# Side-chain swaps in a nanobody designed against an Hsp90 ATPase activator homologue

The target was the Activator of Hsp90 ATPase homologue 1/2-like C-terminal domain-containing protein from Hymenobacter crusticola.

Target sequence: MDTPFVLEQLYEAPLAQVWHALTEQDQLRAWYFPQLQEFKPVVGFEFKFTDEGSPYQKEWRVTQLVAGRKLAHSWMYKGYPGSSEVTFELVAEGNKTRLVLTHTGLASFPNDPHFARRRFENGWQQILGSNLKEQLKLPSLD

Starting nanobody, numbered sequentially along the chain: QVQLQESGGGLVQPGGSLRLSCAASGTSVRRHTMGWYRQAPGKERELVASIFPSGNTNYAESVEGRFTISRDNVKNTLYLQMNSLKPEDTAMYYCRDGLTDSWGQGTQVTVSS

This is the structural model for those sequences.
């Protein structure tokens, strides 16, 4: 399957709060990937992760940034072929926010169960449909 | 402000079990993403397990099926049940509050015959 994966979520949170959740290091660690050590919302920035506890070590770099609207990053694995891109886009809908996730290039990964398209799709449902949704209900620490 | 205190480590034989606890104050194990990490001598700290406010969990492949992360929201305590322990599980185990990036001091787990 070579088509982009697309997932939409409507969050009960203003756009600025969702943008904060997408672009602040401590936020990303809380809902996206807890092994995240370092991130800056700057095109070209290479994410830093602690060891994943597996041979599958993420290699990500920010590829696009439009303040308040879009964050995109590459998704590759160290030592494996394949290159994909994740794009988050935000649209304000009153006091709510629509997020559209697009993940392209999933077919570029090797034939390994860890890289199965379904694993990515199921992961996105959990990450966006549960983890981020719950994170947005928390009061800000800042 | 956030304080995390691990306990429950010790010496255990291969195949044995241990339950680690992380007592939290100044934070909420229910409302924050919590995790267990471990560090063996000469190695980098690595993720072992995490639990999100949603209740969803993640595990390192090396421990999946053997370890279980859980929490007691009343006691504000995070747990790691470790079954079928192997010598390669020997490490200092740390509790982490992912939102505040706070760490405990660690508890040693040693698996040897």
């Amino acid at each position: 399957m070579d088509t982009p994966f697309v997932l939409e979520q409507l969050y009960e949170a203003p756009l600025a709060q969702v943008w904060h959740a997408l672009t602040e290091q401590d936020q990303l660690r809380a809902w996206y990937f807890p092994q995240l050590q370092e991130f800056k919302p700057v095109v070209g920035f290479e994410f830093k992760f602690t060891d994943e506890g597996s041979p599958y070590q993420k290699e990500w770099r920010v590829t696009q940034l439009v303040a308040g609207r879009k964050l995109a990053h590459s998704w590759m694995y160290k030592g494996y072929p394949g290159s994909s891109e994740v794009t988050f886009e935000l649209v304000a809908e009153g006091n709510k926010t629509r997020l559209v996730l697009t993940h392209t290039g999933l077919a570029s990964f090797p034939n390994d169960p860890h890289f199965a398209r379904r694993r990515f799709e199921n992961g996105w449902q959990q990450i966006l449909g549960s983890n981020l949704k719950e994170q947005l209900k928390l009061p800000s620490l800042d | 402000q956030v304080q995390l205190q691990e306990s429950g480590g010790g010496l255990v034989q291969p195949g044995g079990s241990l339950r680690l606890s992380c007592a939290a104050s100044g934070t909420s194990v229910r409302r924050h993403t919590m995790g267990w990490y471990r560090q063996a001598p000469g190695k980098e700290r690595e993720l072992v397990a995490s639990i999100f406010p949603s209740g969803n969990t993640n595990y390192a492949e090396s421990v999946e099926g053997r370890f279980t992360i859980s929490r007691d929201n009343v006691k504000n305590t995070l747990y790691l049940q470790m079954n079928s322990l192997k010598p390669e599980d020997t490490a200092m185990y740390y509790c982490r509050d992912g939102l505040t990036d706070s760490w405990g001091q660690g508890t040693q787990v040693t698996v040897s015959s």

All structures and binding outcomes described here were predicted by computation, and none was measured experimentally.

## CDR3 and the tip of CDR2

Given leucine in place of Gly98, in CDR3, the binder was predicted to bind the target better. The starting design could not be placed reliably on the target, whereas Leu98 rested against target Arg29 and Pro34. Leucine probably supplied a nonpolar surface to meet the proline ring and the aliphatic stem of the arginine. This variant became the reference.

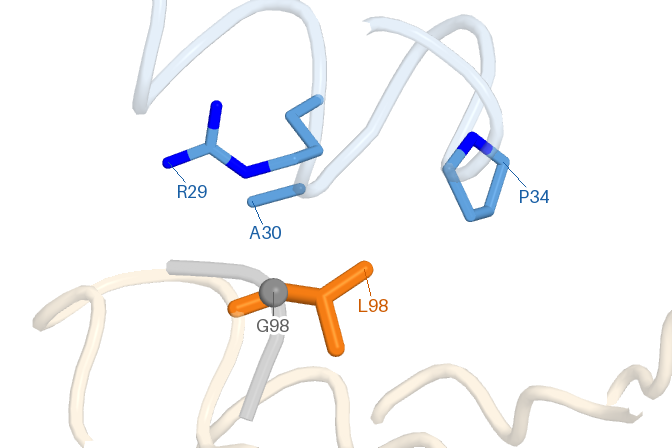
Leucine in place of Gly98 beside target Arg29, Ala30 and Pro34, with the old side chain gray, the new one orange and target residues blue. In every panel, a dashed line is a polar contact in that particular model; a bond that most other predictions lack is treated as absent in the text.

With glutamine in place of Leu99, the next CDR3 residue, the predicted interaction suffered. Leu99 had lain against Ala30 in a target helix, and the variant had no dependable binding orientation. An alanine methyl group offers an amide nothing to hydrogen-bond with, which suggested that this position needed a nonpolar side chain. Leu99 was retained.

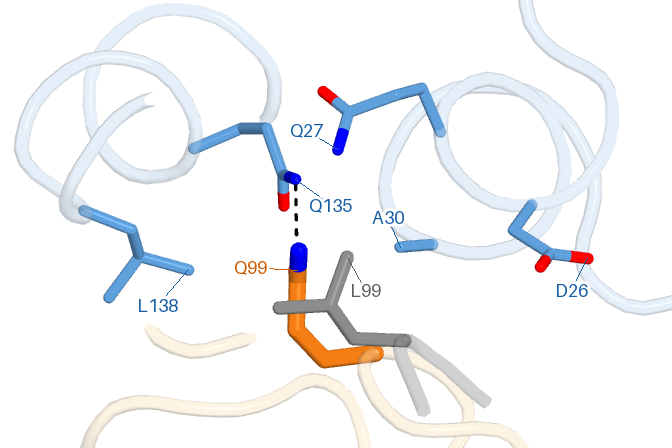
Glutamine in place of Leu99, with target Asp26, Gln27, Ala30, Gln135 and Leu138.

Once valine was introduced in place of Pro53, in CDR2, the binder was expected to bind more tightly. The proline had only grazed target Glu134; the valine packed against it, as did the neighbouring binder Ser54. Removing the rigid ring may have let the loop settle against this helix. The swap was carried forward, although a salt bridge between binder Asp101 and target Arg29 was lost.

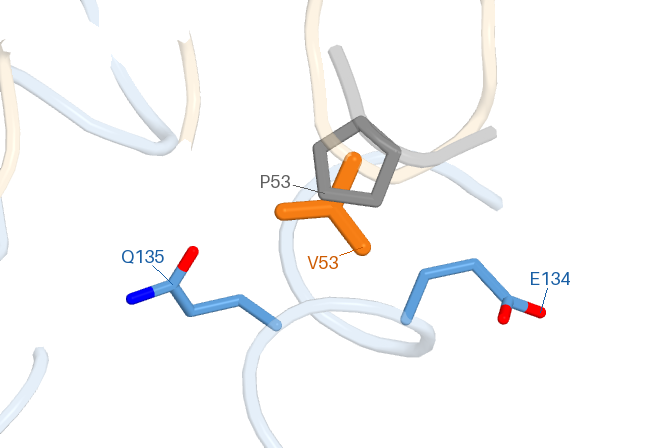
Valine in place of Pro53, with target Glu134 and Gln135.

Predicted binding by the variant with alanine in place of Thr100, in CDR3, surpassed that of the reference. Neither residue made lasting contact with the target, but the salt bridge from the adjacent Asp101 to target Arg29 returned. The effect was presumably indirect, perhaps through the shape of the loop. The reference now carried Val53, Leu98 and Ala100.

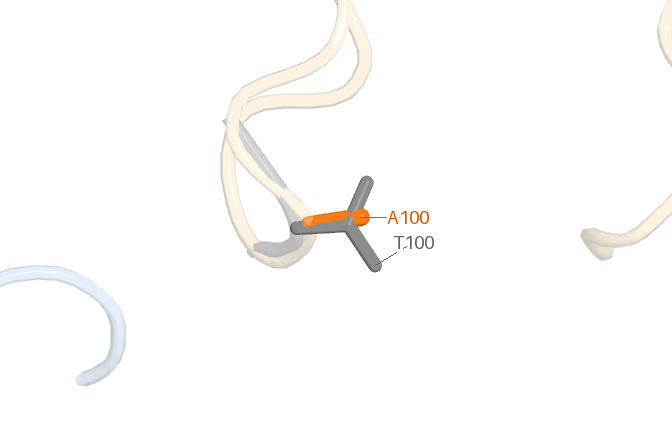
Alanine in place of Thr100, with no target residue near enough to be shown.

## Around target Ala30, Pro34 and Leu141

A variant combining asparagine in place of Ser50, in CDR2, with valine in place of Leu99 behaved in the model as a severely compromised binder. Asn50 met target Pro34 just as the serine had. Val99, however, only brushed target Asp26 and Ala30, where the longer leucine had packed against Gln27, Ala30 and Leu141. The contacts pointed to position 99, but this pair alone could not apportion the loss. Neither swap was kept.

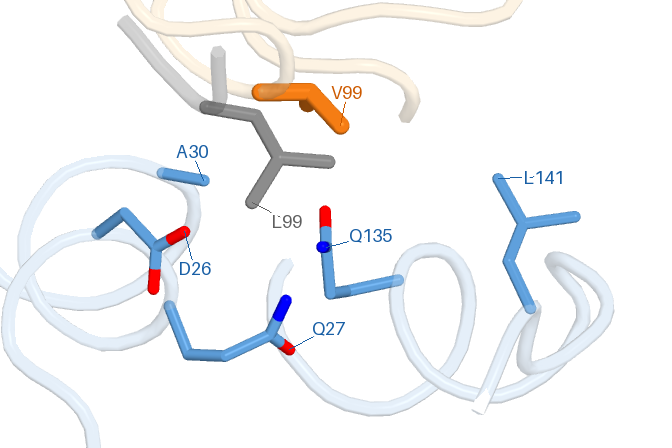
Valine in place of Leu99, with target Asp26, Gln27, Ala30, Gln135 and Leu141.

Versus the reference, aspartate in place of His32, in CDR1, was predicted to bind far worse. The histidine's light touch on target Leu141 disappeared, along with the hydrogen bond from the backbone of binder Leu98 to target Arg29. A carboxylate is a poor neighbour for leucine, but so marginal a contact hardly explained the size of the loss, and the swap may also have disturbed CDR3. His32 stayed.

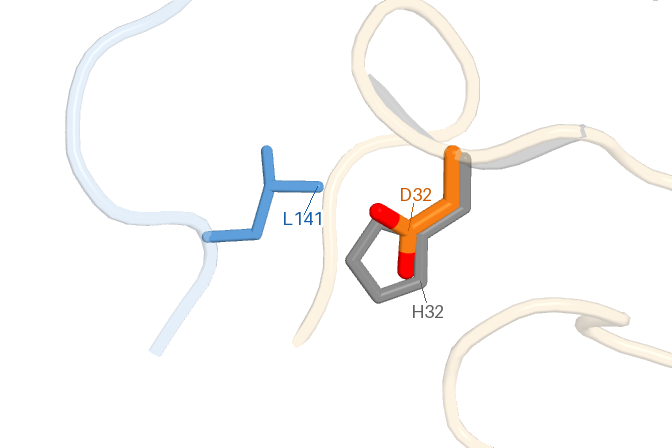
Aspartate in place of His32, with target Leu141.

Given valine in place of Leu99 as its only swap, the binder was expected to bind much more weakly. Val99 still reached target Leu141 but gave up Gln27 and Ala30. With leucine at position 98, the shorter side chain apparently could not span this patch. The swap was therefore enough to cause a large loss without Asn50, and the reference was unchanged.

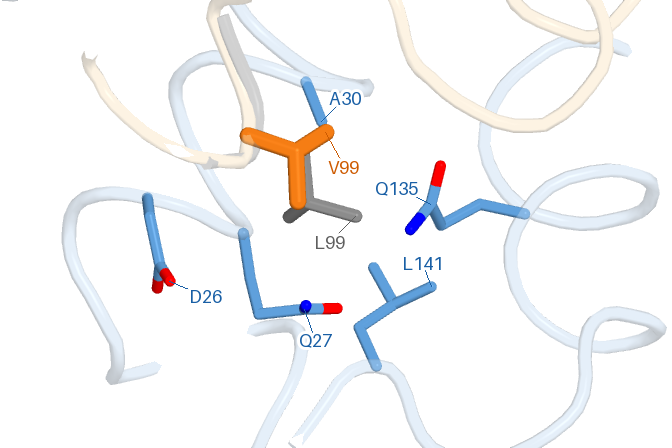
Valine in place of Leu99, shown with target Asp26, Gln27, Ala30, Gln135 and Leu141.

With glycine back in place of Leu98, the modelled interaction suffered badly. The backbone hydrogen bond to target Arg29 survived, but side-chain packing on Arg29 and Pro34 was gone, and Leu47 of the binder framework also lost touch with Pro34. In this setting, leaving the proline less covered seemed costly. Leu98 was retained.

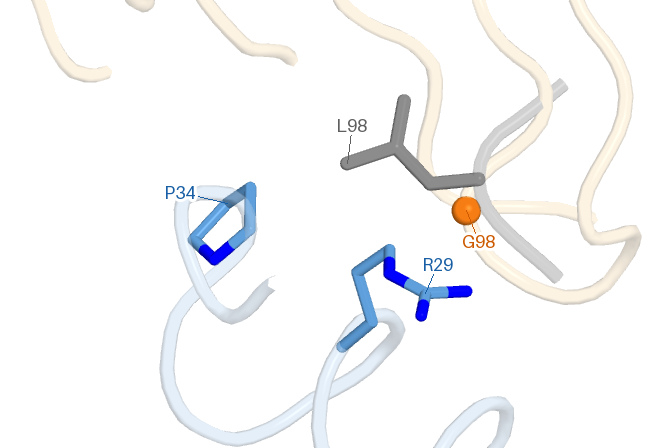
Glycine in place of Leu98, with target Arg29 and Pro34.

## CDR2 and the surroundings of target Arg29

Once isoleucine in place of Ser50 and leucine in place of Phe52 were introduced together in CDR2, the binder was predicted to bind far more loosely. No reliable complex emerged. In the reference, Ser50 had touched target Pro34, while the Phe52 ring had lain across Ala30, Trp31, Pro34 and Asn131. Crowding at position 50, loss of the ring, or both could have been responsible, and the pair was discarded.

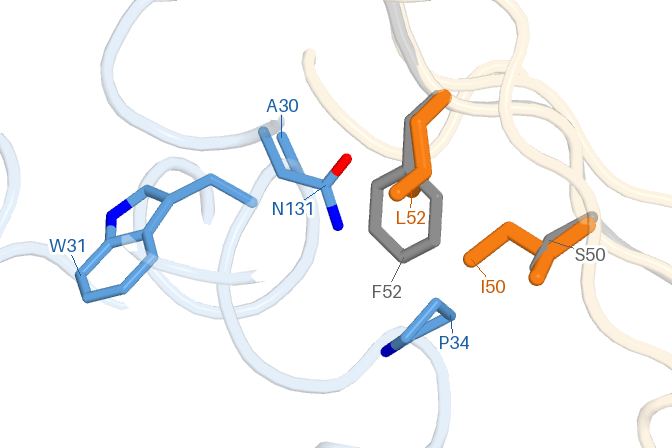
Isoleucine in place of Ser50 and leucine in place of Phe52, overlaid on the reference pose, with target Ala30, Trp31, Pro34 and Asn131.

Computed binding by the variant with leucine in place of Phe52 and arginine in place of Leu98 fell far behind that of the reference. Its position on the target was uncertain. Both original side chains had packed on target Pro34, and the new arginine would have brought a positive charge close to target Arg29. Repulsion was plausible but could not be separated from the removal of the aromatic ring. Neither swap was kept.

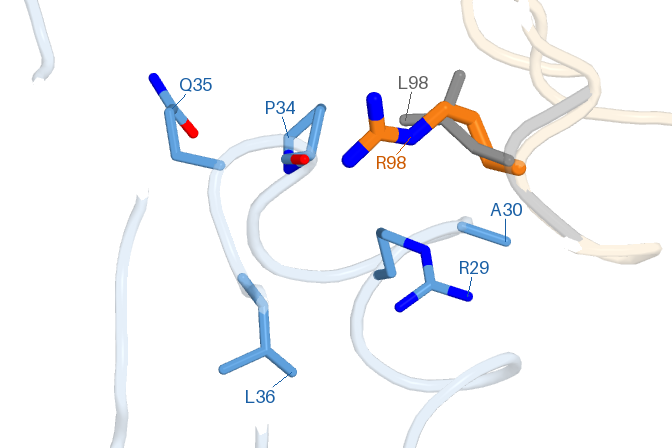
Arginine in place of Leu98, overlaid on the reference pose, with target Arg29, Ala30, Pro34, Gln35 and Leu36.

The variant with arginine in place of Ser54, in CDR2, and lysine in place of Leu98 was modelled as a heavily impaired binder. It found no settled orientation. Binder Ser54 had hydrogen-bonded to target Asn131 while fitting against Ser130 and Glu134, a space that arginine might overfill. Lysine would again have put a positive charge beside target Arg29. Either swap might have done the damage, and both were dropped.

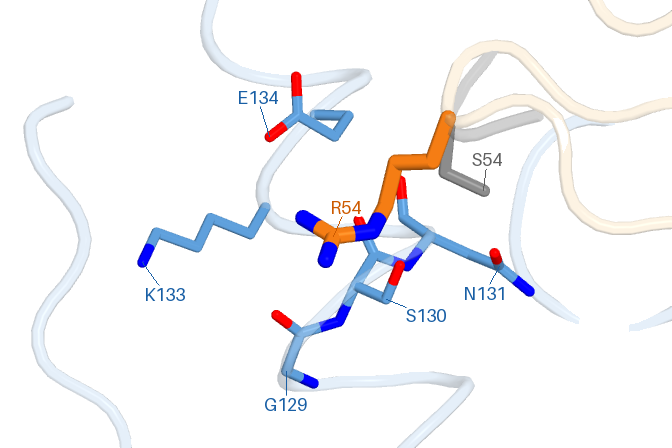
Arginine in place of Ser54, overlaid on the reference pose, with target Gly129, Ser130, Asn131, Lys133 and Glu134.

Relative to the reference, glutamine in place of Arg96, at the base of CDR3, was predicted to bind far worse. Arg96 had packed against target Arg29 despite their like charges, yet the neutral replacement left the complex poorly defined. Arginines can stack on one another, and this packing, or a role in supporting CDR3, may have outweighed the repulsion. Arg96 stayed.

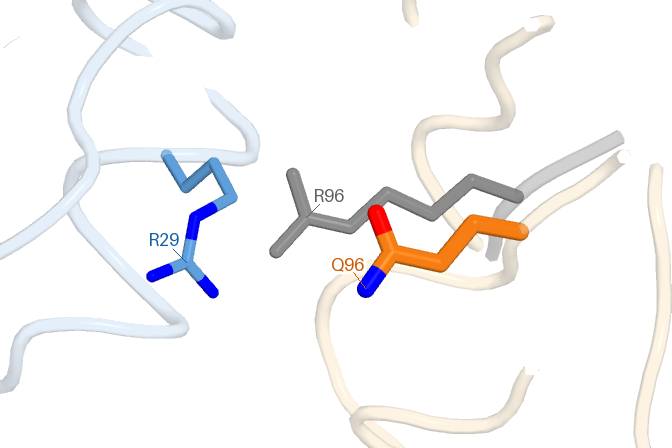
Glutamine in place of Arg96, with target Arg29.

## The CDR loops at target Arg29 to Pro34

Given both glycine in place of Leu98 and valine in place of Leu99, the binder was predicted to bind better. Each swap alone had caused a large loss in the same reference. Together, Gly98 kept the backbone hydrogen bond to target Arg29, and Val99 reached both Ala30 and Leu141, though not Gln27.

Contacts also shifted elsewhere. Binder Thr33 now packed on target Pro34, framework Tyr37 met target Thr50, and framework Leu47 left Pro34 to form a main-chain hydrogen bond with target Asp51. Binder Val53 and Arg96 no longer packed on target Glu134 and Arg29, respectively. Shrinking both residues may have allowed the nanobody to reseat and engage more of its framework. The double variant became the reference.

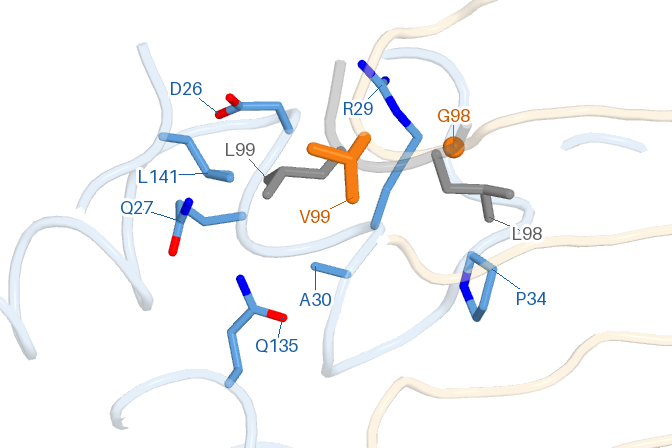
Glycine in place of Leu98 and valine in place of Leu99, with target Asp26, Gln27, Arg29, Ala30, Pro34, Gln135 and Leu141.

With histidine in place of Thr33, in CDR1, the predicted interaction deteriorated sharply. The threonine had hydrogen-bonded to the backbone of target Ala30 and packed on Ala30 and Pro34, whereas the variant could not be docked with any certainty. An imidazole ring was probably too large for a site that suited a short side chain bearing a hydroxyl and a methyl group. Thr33 was retained.

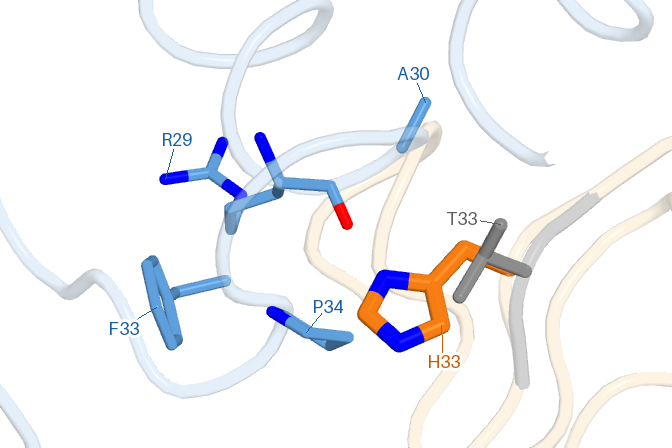
Histidine in place of Thr33, overlaid on the reference pose, with target Arg29, Ala30, Phe33 and Pro34.

Once leucine was introduced in place of Ser50, the binder was expected to bind much less tightly. The serine had sat against target Pro34, and the variant lacked a well-defined binding mode. Proline is nonpolar, but there seemed to be too little room here for a bulky hydrophobic group. That reading also fitted the earlier variants, in which the somewhat smaller, polar asparagine kept the contact and the pair containing isoleucine lost its pose. Ser50 stayed.

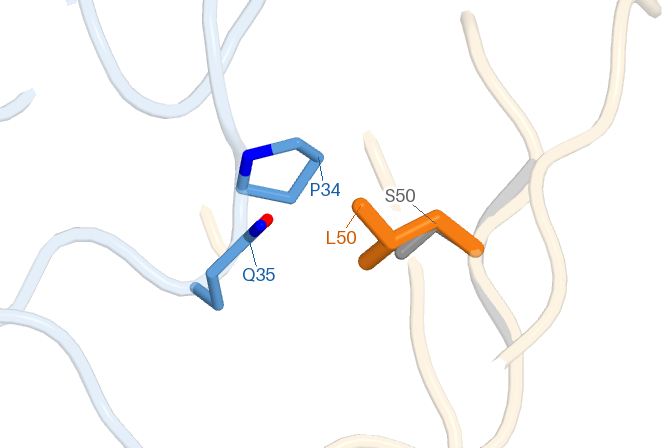
Leucine in place of Ser50, overlaid on the reference pose, with target Pro34 and Gln35.

Predicted binding by the variant with serine in place of Gly98 exceeded that of the reference. Ser98 preserved the backbone hydrogen bond to target Arg29 and added packing on Pro34. A small side chain apparently regained some of the contact that leucine had once made, while remaining compatible with Val99. This variant became the reference.

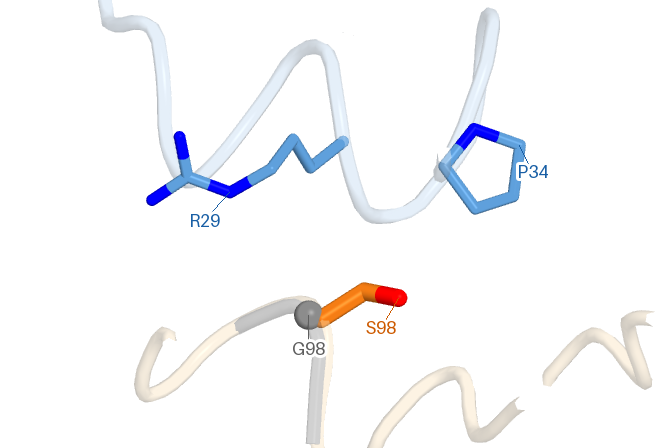
Serine in place of Gly98, with target Arg29 and Pro34.

The variant with glycine in place of Asp101, in CDR3, behaved in the model as a binder roughly equivalent to the reference. By this stage Asp101 packed on target Arg29 without a salt bridge, and glycine made only glancing contact. A hydrogen bond from binder Arg96 to the backbone of target Pro34 was also lost. Neither interaction appeared essential, but the swap offered no clear gain and was not kept.

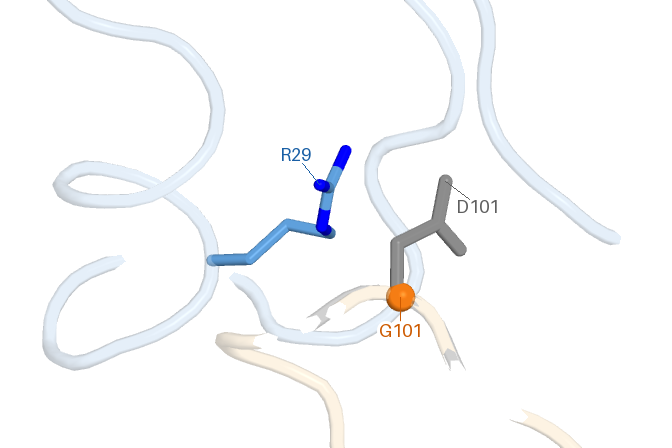
Glycine in place of Asp101, with target Arg29.

Against the reference, leucine in place of Phe52, now on its own, was predicted to bind far worse. The phenylalanine had covered target Ala30, Trp31, Pro34 and Asn131, and without it no trustworthy complex was obtained. Hydrophobicity alone seemed insufficient, with the broad, flat ring needed to fill the site. This could also account for the earlier pairs containing Leu52, without clearing their other swaps. Phe52 was retained.

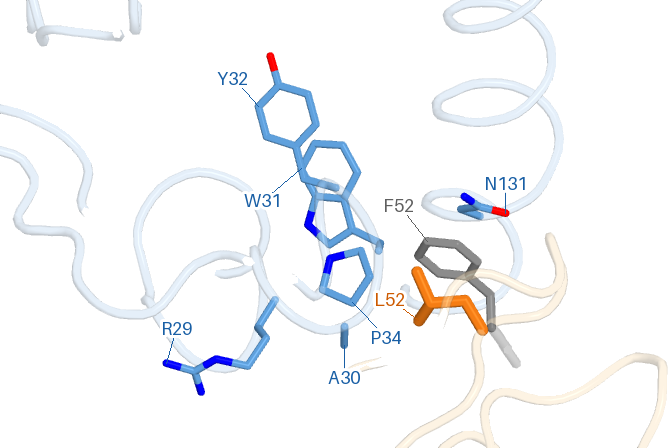
Leucine in place of Phe52, with target Arg29, Ala30, Trp31, Tyr32, Pro34 and Asn131.

## The interface as a whole

The best design differed from the start by Val53, Ser98, Val99 and Ala100. It was predicted to bind far better than the starting nanobody, with a confidently modelled interface.

Its sequence was: QVQLQESGGGLVQPGGSLRLSCAASGTSVRRHTMGWYRQAPGKERELVASIFVSGNTNYAESVEGRFTISRDNVKNTLYLQMNSLKPEDTAMYYCRDSVADSWGQGTQVTVSS

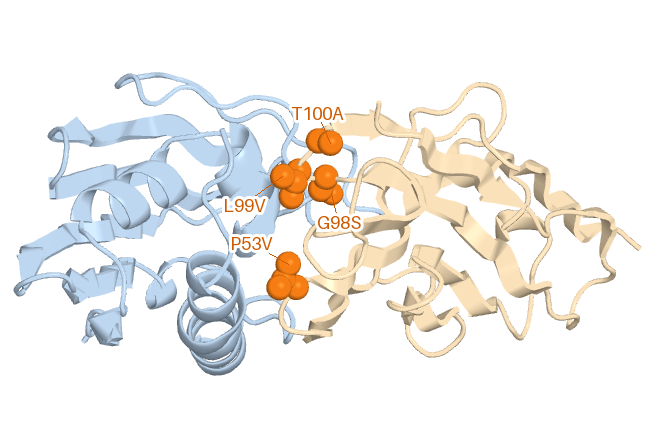
The complete complex, with the target pale blue, the binder pale orange and side chains that differ from the start as orange spheres.

The predictions favored close, size-matched packing around target Arg29, Ala30 and Pro34. On the binder, this meant an aromatic ring at position 52, a small residue at 50, and threonine at 33 to hydrogen-bond with the target backbone. Arginine was preferred at 96 despite the nearby like charge. Position 99 needed a nonpolar side chain reaching target Ala30 and Leu141, and its best size depended on position 98. Leucine at both was workable, but serine followed by valine was predicted to do best.

Further out, the predictions favored valine over proline at binder position 53, which finally lay against target Leu138, and alanine over threonine at 100. Binder Ser54 and Asn56 hydrogen-bonded to target Asn131, while framework Tyr37, Leu47 and Glu61 made hydrogen bonds to the backbone of target loops at Pro34, Asp51 and Gly53, respectively. None of these hydrogen-bonding residues was tested by a single swap. Binder Asp101 appeared dispensable.

The predictions argued against added bulk at binder positions 33 and 50, aspartate at 32, leucine at 52, and glutamine at 96 or 99. Positive charges at 54 and 98 appeared only in unfavorable pairs, so the case against them was less certain. Above all, positions 98 and 99 were best chosen together, since swaps that each weakened predicted binding improved it in combination.